# Side-chain swaps in a minibinder against an FHA protein

The target is a pSer/pThr/pTyr-binding forkhead-associated (FHA) protein from Actinomycetota, possibly a single domain of it. Its site consists mostly of loops, where basic residues lie near small polar and hydrophobic ones. All structures and binding effects described here were inferred by computation, not observed.

Target sequence: MTPLDSGEQPPSNVDTTLSLGYPETADTSRPRIGLSPQESALVAALPDGAGILISHQGPAAGSRFLLDTDEVSVGRSEKADILLDDATVSRKHALFSKVAGGYEVRDVGSLNGTYVNLERIERTNLRTGDEVQIGKFRLTYYASIADGAGHS

Starting binder sequence: MSSIEEFKILFKTILALLLKLKSLLKSGKNSEEAREVFEQLQEARNDFQDAFREQPEEIFENEDGDDGGFTEEELENLQDEYDDYADELQ

The predicted pose of the binder on its target:
């Protein structure tokens, strides 16, 4: 009886690009604030004014959340646009709002607060590379190339 | 001065202030006292947030569930109550 595990290396270049989820450590081989090639491609594909939140570390590493509407809510409630189903997250926790040059984040009365780059905030405009902490989740914001490359 | 003990004190303080605020809002009188209580609540919340930021997992009970920590349900209930009342006093 031969487990399939022992033959686990078919040529990945041929046709077995079954969208395999990545291991929990998929992108921890290097400390970074910059983007991997795959993440750079995602940012390059963003429409003007859009953004993306990427978790680079911790138990949610690899998660990605698109910001492309006027308001994107975050919370533990299933009604949130971004659902962070964890006890450290308030039911209504934070709100990302589209502004000139990208997004702002605002804490909407959460118990545990919202932090950007380790500073507690009520609201602040985001720049590429800013880390937003909501509960135990740490999410790095990336603006579209058009917004992040310069003036709106 | 253990982190769990600090969280327990802060949690109980926040809960007590929320209950007091609920009573003041239900009576509908003395909005000045309600705002003073809300200010105290914000101070307790800030202290809780400072402790939480450093070690968010520490506020919960261990996997055994009995060490004086909090259940996830207790924290969720406190957060929901806080959210319900904080918005009314901005």
């Amino acid at each position: 009886m031969t487990p399939l595990d022992s033959g686990e290396q078919p040529p990945s270049n041929v046709d077995t690009t079954l969208s395999l989820g990545y291991p929990e450590t998929a992108d921890t081989s290097r400390p970074r604030i910059g983007l991997s090639p795959q993440e750079s491609a995602l940012v390059a594909a963003l429409p003007d004014g859009a953004g993306i939140l990427i978790s680079h570390q911790g138990p949610a590493a690899g998660s990605r959340f698109l910001l492309d509407t006027d308001e994107v809510s975050v919370g533990r409630s299933e009604k949130a646009d971004i659902l962070l189903d964890d006890a450290t997250v308030s039911r209504k926790h934070a709100l990302f709002s589209k502004v000139a040059g990208g997004y702002e984040v605002r804490d909407v009365g959460s118990l545990n607060g919202t932090y950007v780059n380790l500073e507690r905030i009520e609201r602040t405009n985001l720049r590429t590379g800013d880390e937003v902490q909501i509960g135990k989740f740490r999410l790095t914001y990336y603006a579209s190339i058009a917004d992040g490359a310069g003036h709106s | 001065m253990s982190s769990i003990e600090e969280f327990k004190i802060l949690f109980k303080t926040i809960l007590a202030l929320l209950l007091k605020l609920k009573s003041l809002l239900k009576s509908g009188k003395n909005s000045e006292e309600a705002r003073e209580v809300f200010e105290q609540l914000q101070e307790a919340r800030n202290d809780f947030q400072d402790a939480f930021r450093e070690q968010p997992e520490e506020i919960f009970e261990n996997e055994d569930g009995d060490d004086g920590g909090f259940t996830e349900e207790e924290l969720e209930n406190l957060q929901d109550e806080y959210d319900d009342y904080a918005d009314e006093l901005q």

The 90-residue binder met the site with helices 2 and 3. Each mutant was made from, and compared with, the best design so far.

(1) Mutant F60Y/D83Q was annotated as affinity-enhancing in the prediction and was carried forward. In helix 3, D83 had only grazed the target, whereas Q83 hydrogen-bonded to the backbone of target K92 and G109. In helix 2, Y60 gave up most of the packing that F60 had against target A87 and T88. The new hydrogen bonds are a plausible source of the gain, but neither swap was tested alone.

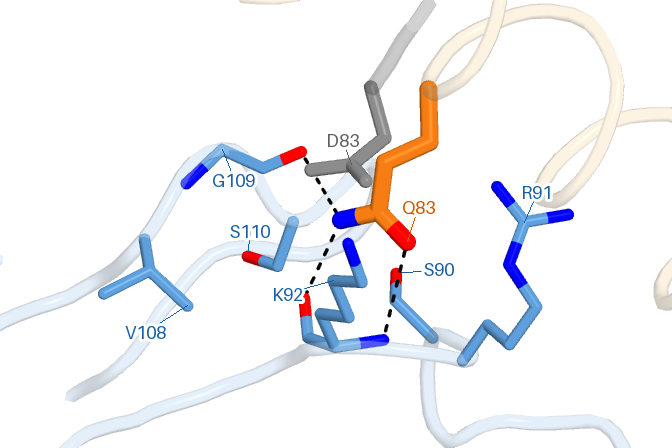
D83Q near target R91, K92 and G109, with the old side chain gray, the new one orange and target residues blue. These views use one predicted model apiece and draw its polar contacts as dashes; a bond that most other predictions lack is treated as absent in the text.

(2) Within the binder, the Q49T swap decreased predicted affinity and was dropped. From helix 2, Q49 had hydrogen-bonded to the backbone of target S110 and L111 and packed against target L111, N112, G113 and R120. T49 kept only the N112 packing and a hydrogen bond to R120, probably being too short to reach the loop backbone.

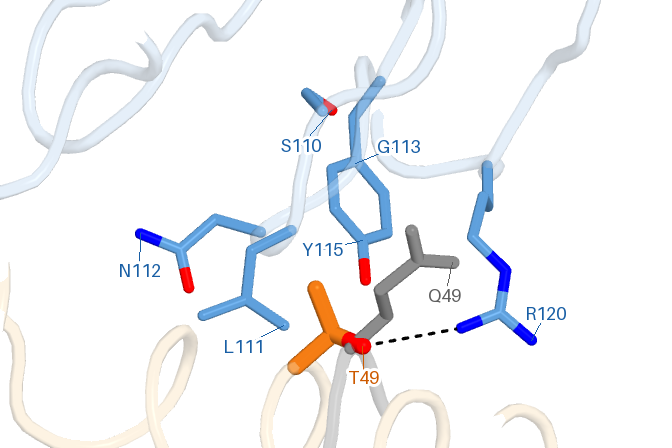
Q49T near target S110, L111, N112 and R120.

(3) What L75V did to modelled binding was leave it about as it was, so L75 stayed. The smaller valine in helix 3 still rested on target A87 but lost T88, a contact that seemed dispensable.

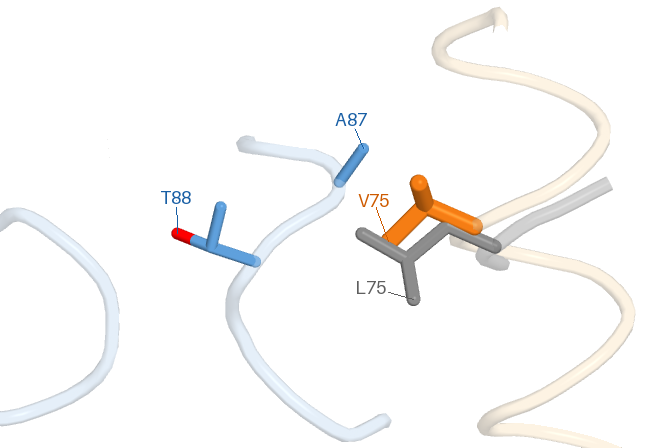
L75V near target A87 and T88.

(4) The Y82N mutant's computed affinity was far lower than that of the best design so far, and it was discarded. Y82 in helix 3 had packed against target L111. The mutant could not be placed reliably on the target, suggesting that a small polar amide cannot replace the ring covering this leucine.

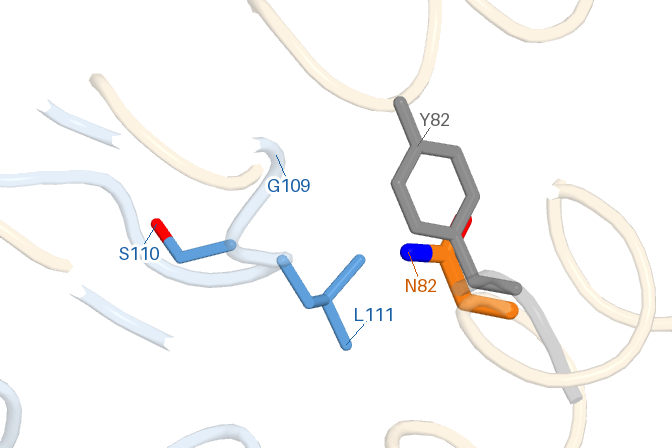
Y82N near target G109, S110 and L111.

(5) Q49K/L75F versus the best design so far gave a large predicted advantage to the latter, which was retained. No dependable bound arrangement emerged. Lysine would replace the hydrogen-bonding amide of Q49 with a positive charge near target R120, and phenylalanine might crowd target A87 and T88. Either or both could have been responsible.

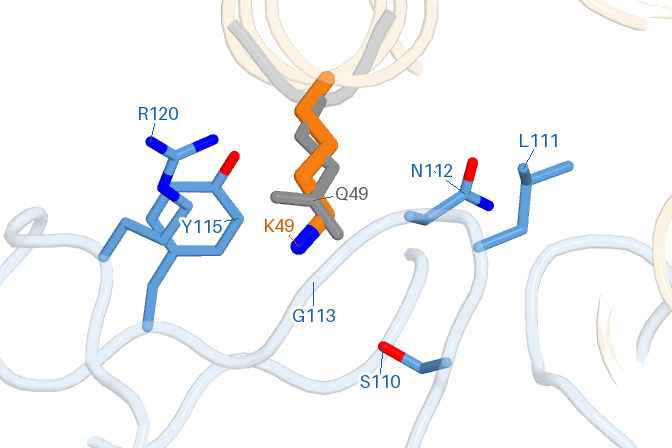
Q49K near target L111, N112, Y115 and R120.

(6) After F48Y, predicted affinity was higher, and the swap was kept. The ring in helix 2 still packed against target L111, and it now also touched and hydrogen-bonded to target N112. The added hydroxyl probably suited this boundary between hydrophobic and polar surface, even though binder Q49 lost its bond to the target S110 backbone.

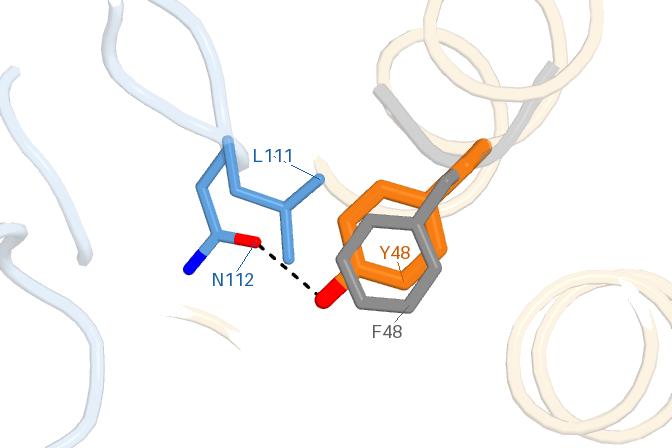
F48Y near target L111 and N112.

(7) Mutant Q83K/D84S was annotated as strongly affinity-lowering in the model and was rejected. K83 lay against target V108 and G109 without the hydrogen bonds that Q83 had made to the backbone of target R91, K92 and G109. S84 lost the salt bridge from D84 to target R91. Both swaps made helix 3 more positive opposite a basic loop, a likely cost that could not be apportioned between them.

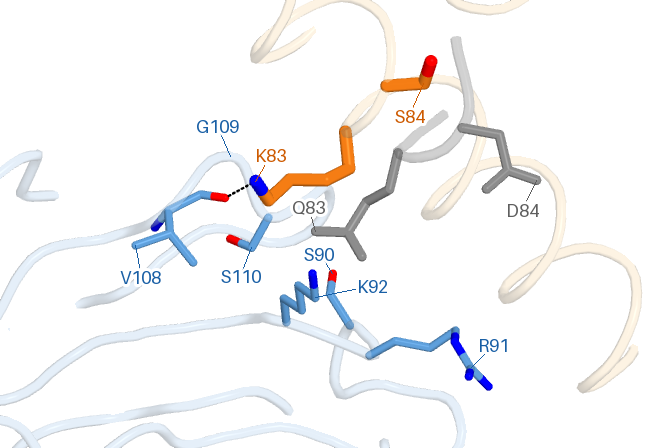
Q83K/D84S near target R91, K92, V108 and G109.

(8) The Q40E/N46L/D66E swaps together increased computed affinity, and all were carried forward. Binder positions 40, in helix 2, and 66, in a loop, had no lasting target contact before or after. Like N46, L46 in helix 2 packed against target R120. Leucine favors helices and may suit the aliphatic stem of an arginine, but the contacts did not explain the gain.

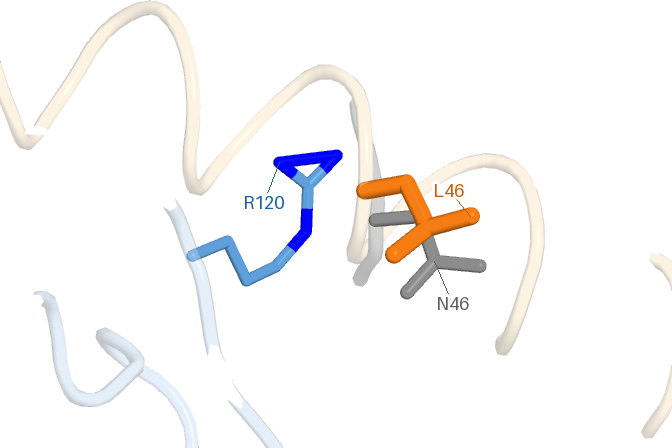
N46L near target R120.

(9) What L25T did to predicted binding was weaken it, so L25 remained. Neither residue at this helix 1 position made steady contact with the target. Any effect was presumably indirect, perhaps through the binder's own fold, since threonine is less hydrophobic and less suited to helices.

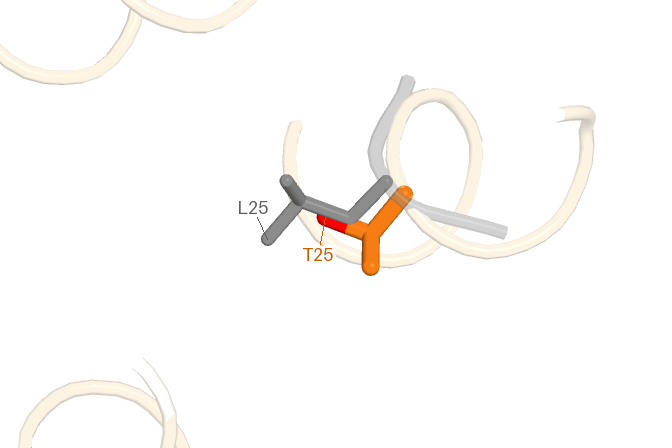
L25T, with no target residue close enough to be drawn.

(10) The E57Q/Q79V mutant's modelled affinity seemed about the same as that of the best design so far, and it was not adopted. In helix 2, E57 had packed against target K136, which Q57 only brushed. In helix 3, V79 packed against target S90 but gave up the hydrogen bonds of Q79 to target A87, S90 and N112. A salt bridge from binder E76 to target R76 appeared and may have offset those losses.

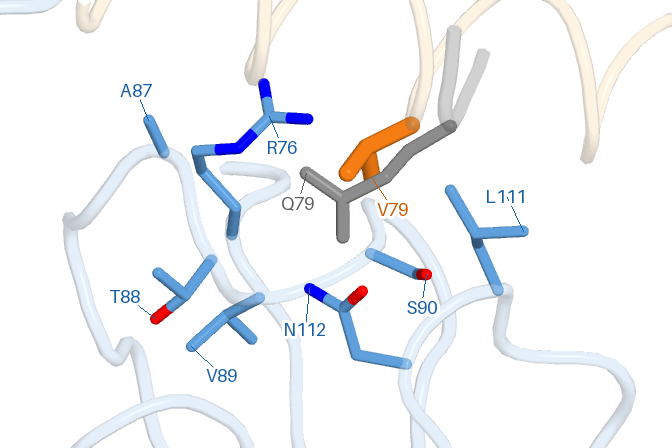
Q79V near target A87, S90, L111 and N112.

(11) For P56M/L75M versus the best design so far, the predicted advantage went to the mutant, which replaced it. M56 in helix 2 kept the proline's contact with target K136 and added G135, while M75 packed against target A87 as leucine had. Binder Y60 moved from target T88 to target Q57 and G58. Removing a helical proline and adding a flexible side chain may have improved the fit, though the swaps were not separated.

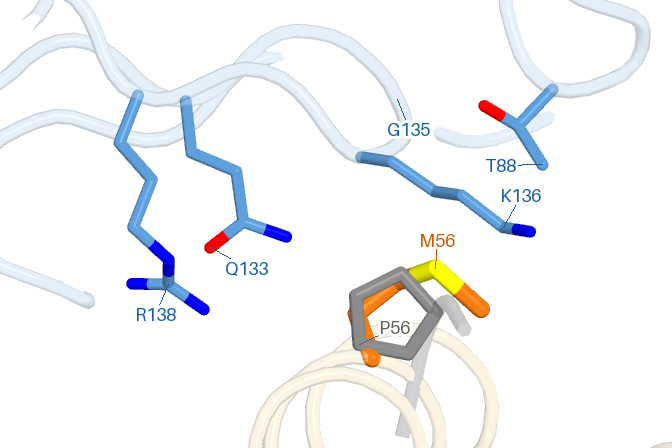
P56M near target G135, K136 and R138.

(12) After R53K/E76L, computed affinity was lower, and both swaps were dropped. K53 in helix 2 retained the arginine's contacts with target Y115 and L118, and L76 in helix 3 still packed against target R76 and A87. Binder Q79 lost a hydrogen bond to the target S90 backbone, but the contacts otherwise offered little explanation.

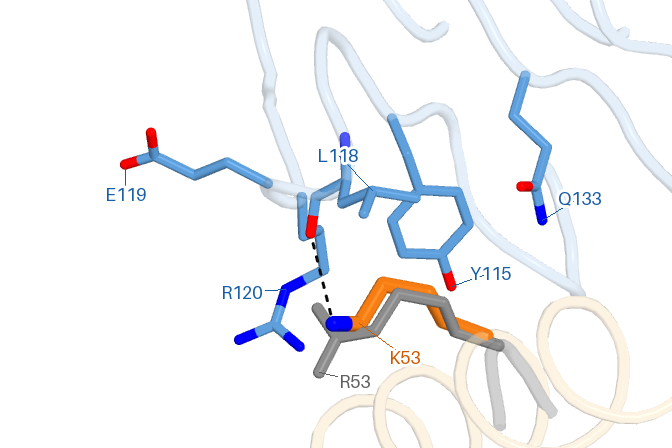
R53K near target Y115, L118 and R120.

(13) Mutant E57Q/Q79V, now made on the design carrying M56 and M75, was annotated as affinity-enhancing in the prediction and was kept. Binder position 57 exchanged packing against target L118 for a hydrogen bond to target R138. V79 gave up the glutamine's hydrogen bonds but still packed against target S90 and L111, and binder E76 again paired with target R76. The contrast with mutant 10 suggested that the pair's value depended on its neighbors, with M56 perhaps helping to turn position 57 toward target R138.

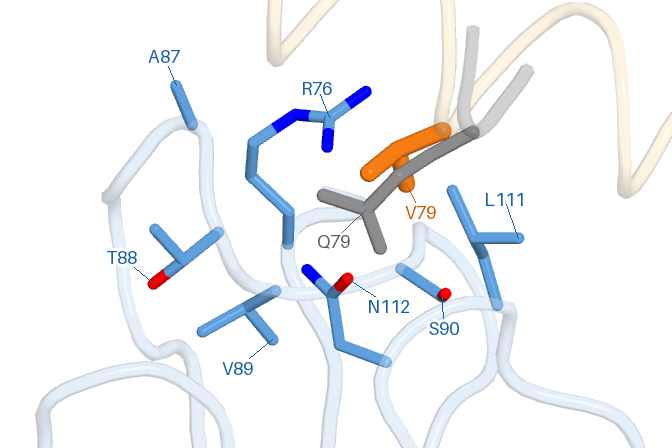
Q79V near target A87, T88, S90 and L111.

(14) The Y85I/A86H swaps in helix 3 did not appreciably alter predicted affinity and were not retained. Binder position 85 had no stable target contact with either side chain. H86 reached target G109, which alanine had not, but this extra contact brought no evident net benefit.

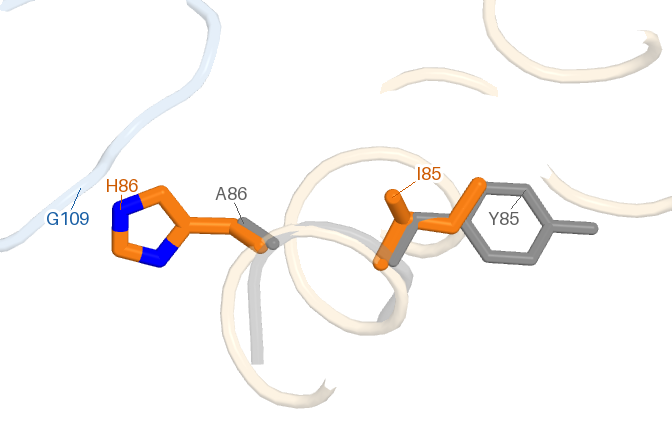
Y85I/A86H near target G109.

(15) What S2G/I9A/E81D did to modelled binding was weaken it, and the mutant was set aside. These positions, in the N-terminal loop, helix 1 and helix 3, made no persistent target contact before or after. However, binder R45 stopped packing against target L111, and binder R53 against target L118. The smaller side chains may have loosened the helices that support the interface.

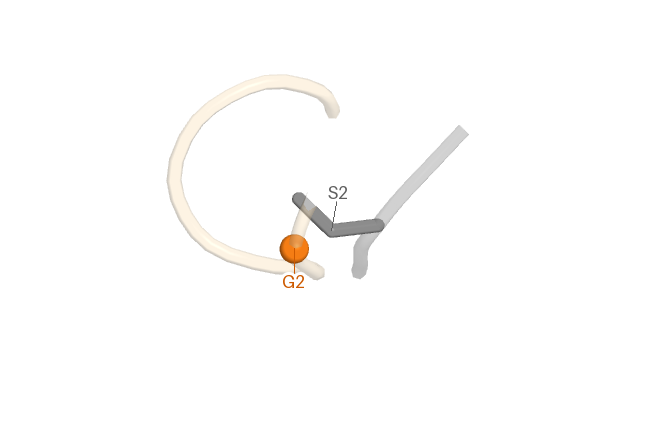
S2G, with no target residue close enough to be drawn.

(16) The R45K/D67G mutant's computed affinity was lower than that of the best design so far, so it was not kept. K45 in helix 2 preserved the arginine's contacts with target S110 and L111 but lost the salt bridge to target D107, perhaps for lack of reach. Loop position 67 stayed clear of the target, although an indirect effect of glycine could not be excluded.

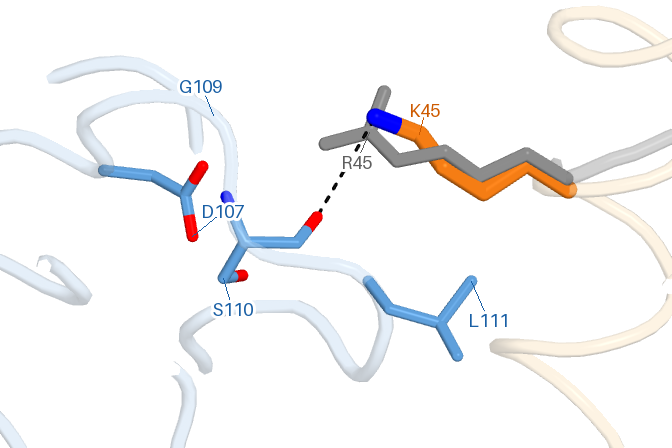
R45K near target D107, S110 and L111.

(17) D50P/E76K versus the best design so far was roughly a tie in predicted binding, and neither swap was adopted. P50 in helix 2 lost the salt bridge to target R120, and binder L46 also lost contact with that arginine. K76 still packed against target R76 and A87, but put like charges together where a salt bridge had been. The contacts did not explain this tolerance, which suggests that neither salt bridge was essential.

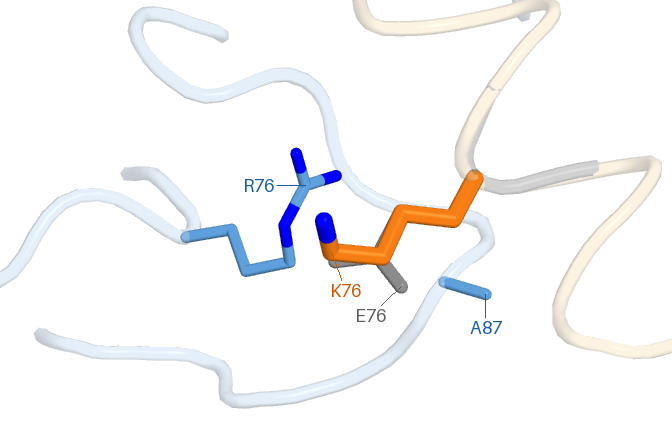
E76K near target R76 and A87.

The best design overall was mutant 13, predicted to bind far better than the starting binder and with a confidently modelled interface. It carried Q40E/N46L/F48Y/P56M/E57Q/F60Y/D66E/L75M/Q79V/D83Q.

Final binder sequence: MSSIEEFKILFKTILALLLKLKSLLKSGKNSEEAREVFEELQEARLDYQDAFREQMQEIYENEDGEDGGFTEEEMENLVDEYQDYADELQ

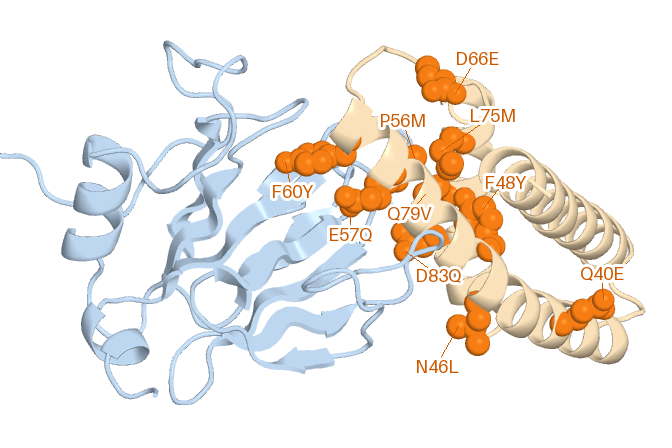
The final complex, with the target pale blue, the binder pale orange and side chains that differ from the start as orange spheres.

The predictions favor a binder that surrounds target L111 and N112 with aromatic and aliphatic side chains (Y48, F52, L78, V79 and Y82) and reaches loop backbones with glutamines (Q49 and Q83). Single swaps gave the clearest support for tyrosine at binder positions 48 and 82 and glutamine at 49. Combined swaps also favored R45 opposite target D107, D84 opposite target R91, L46 against target R120, and M56 with Q57 near target K136 and R138. Binder position 75 accepted several aliphatic side chains.

The predictions argue against shortening binder Q49, replacing Y82 with a small polar residue, or making positions 83 and 84 more positive. They also discourage trimming helix 1 hydrophobic residues such as L25, even though these lie away from the target.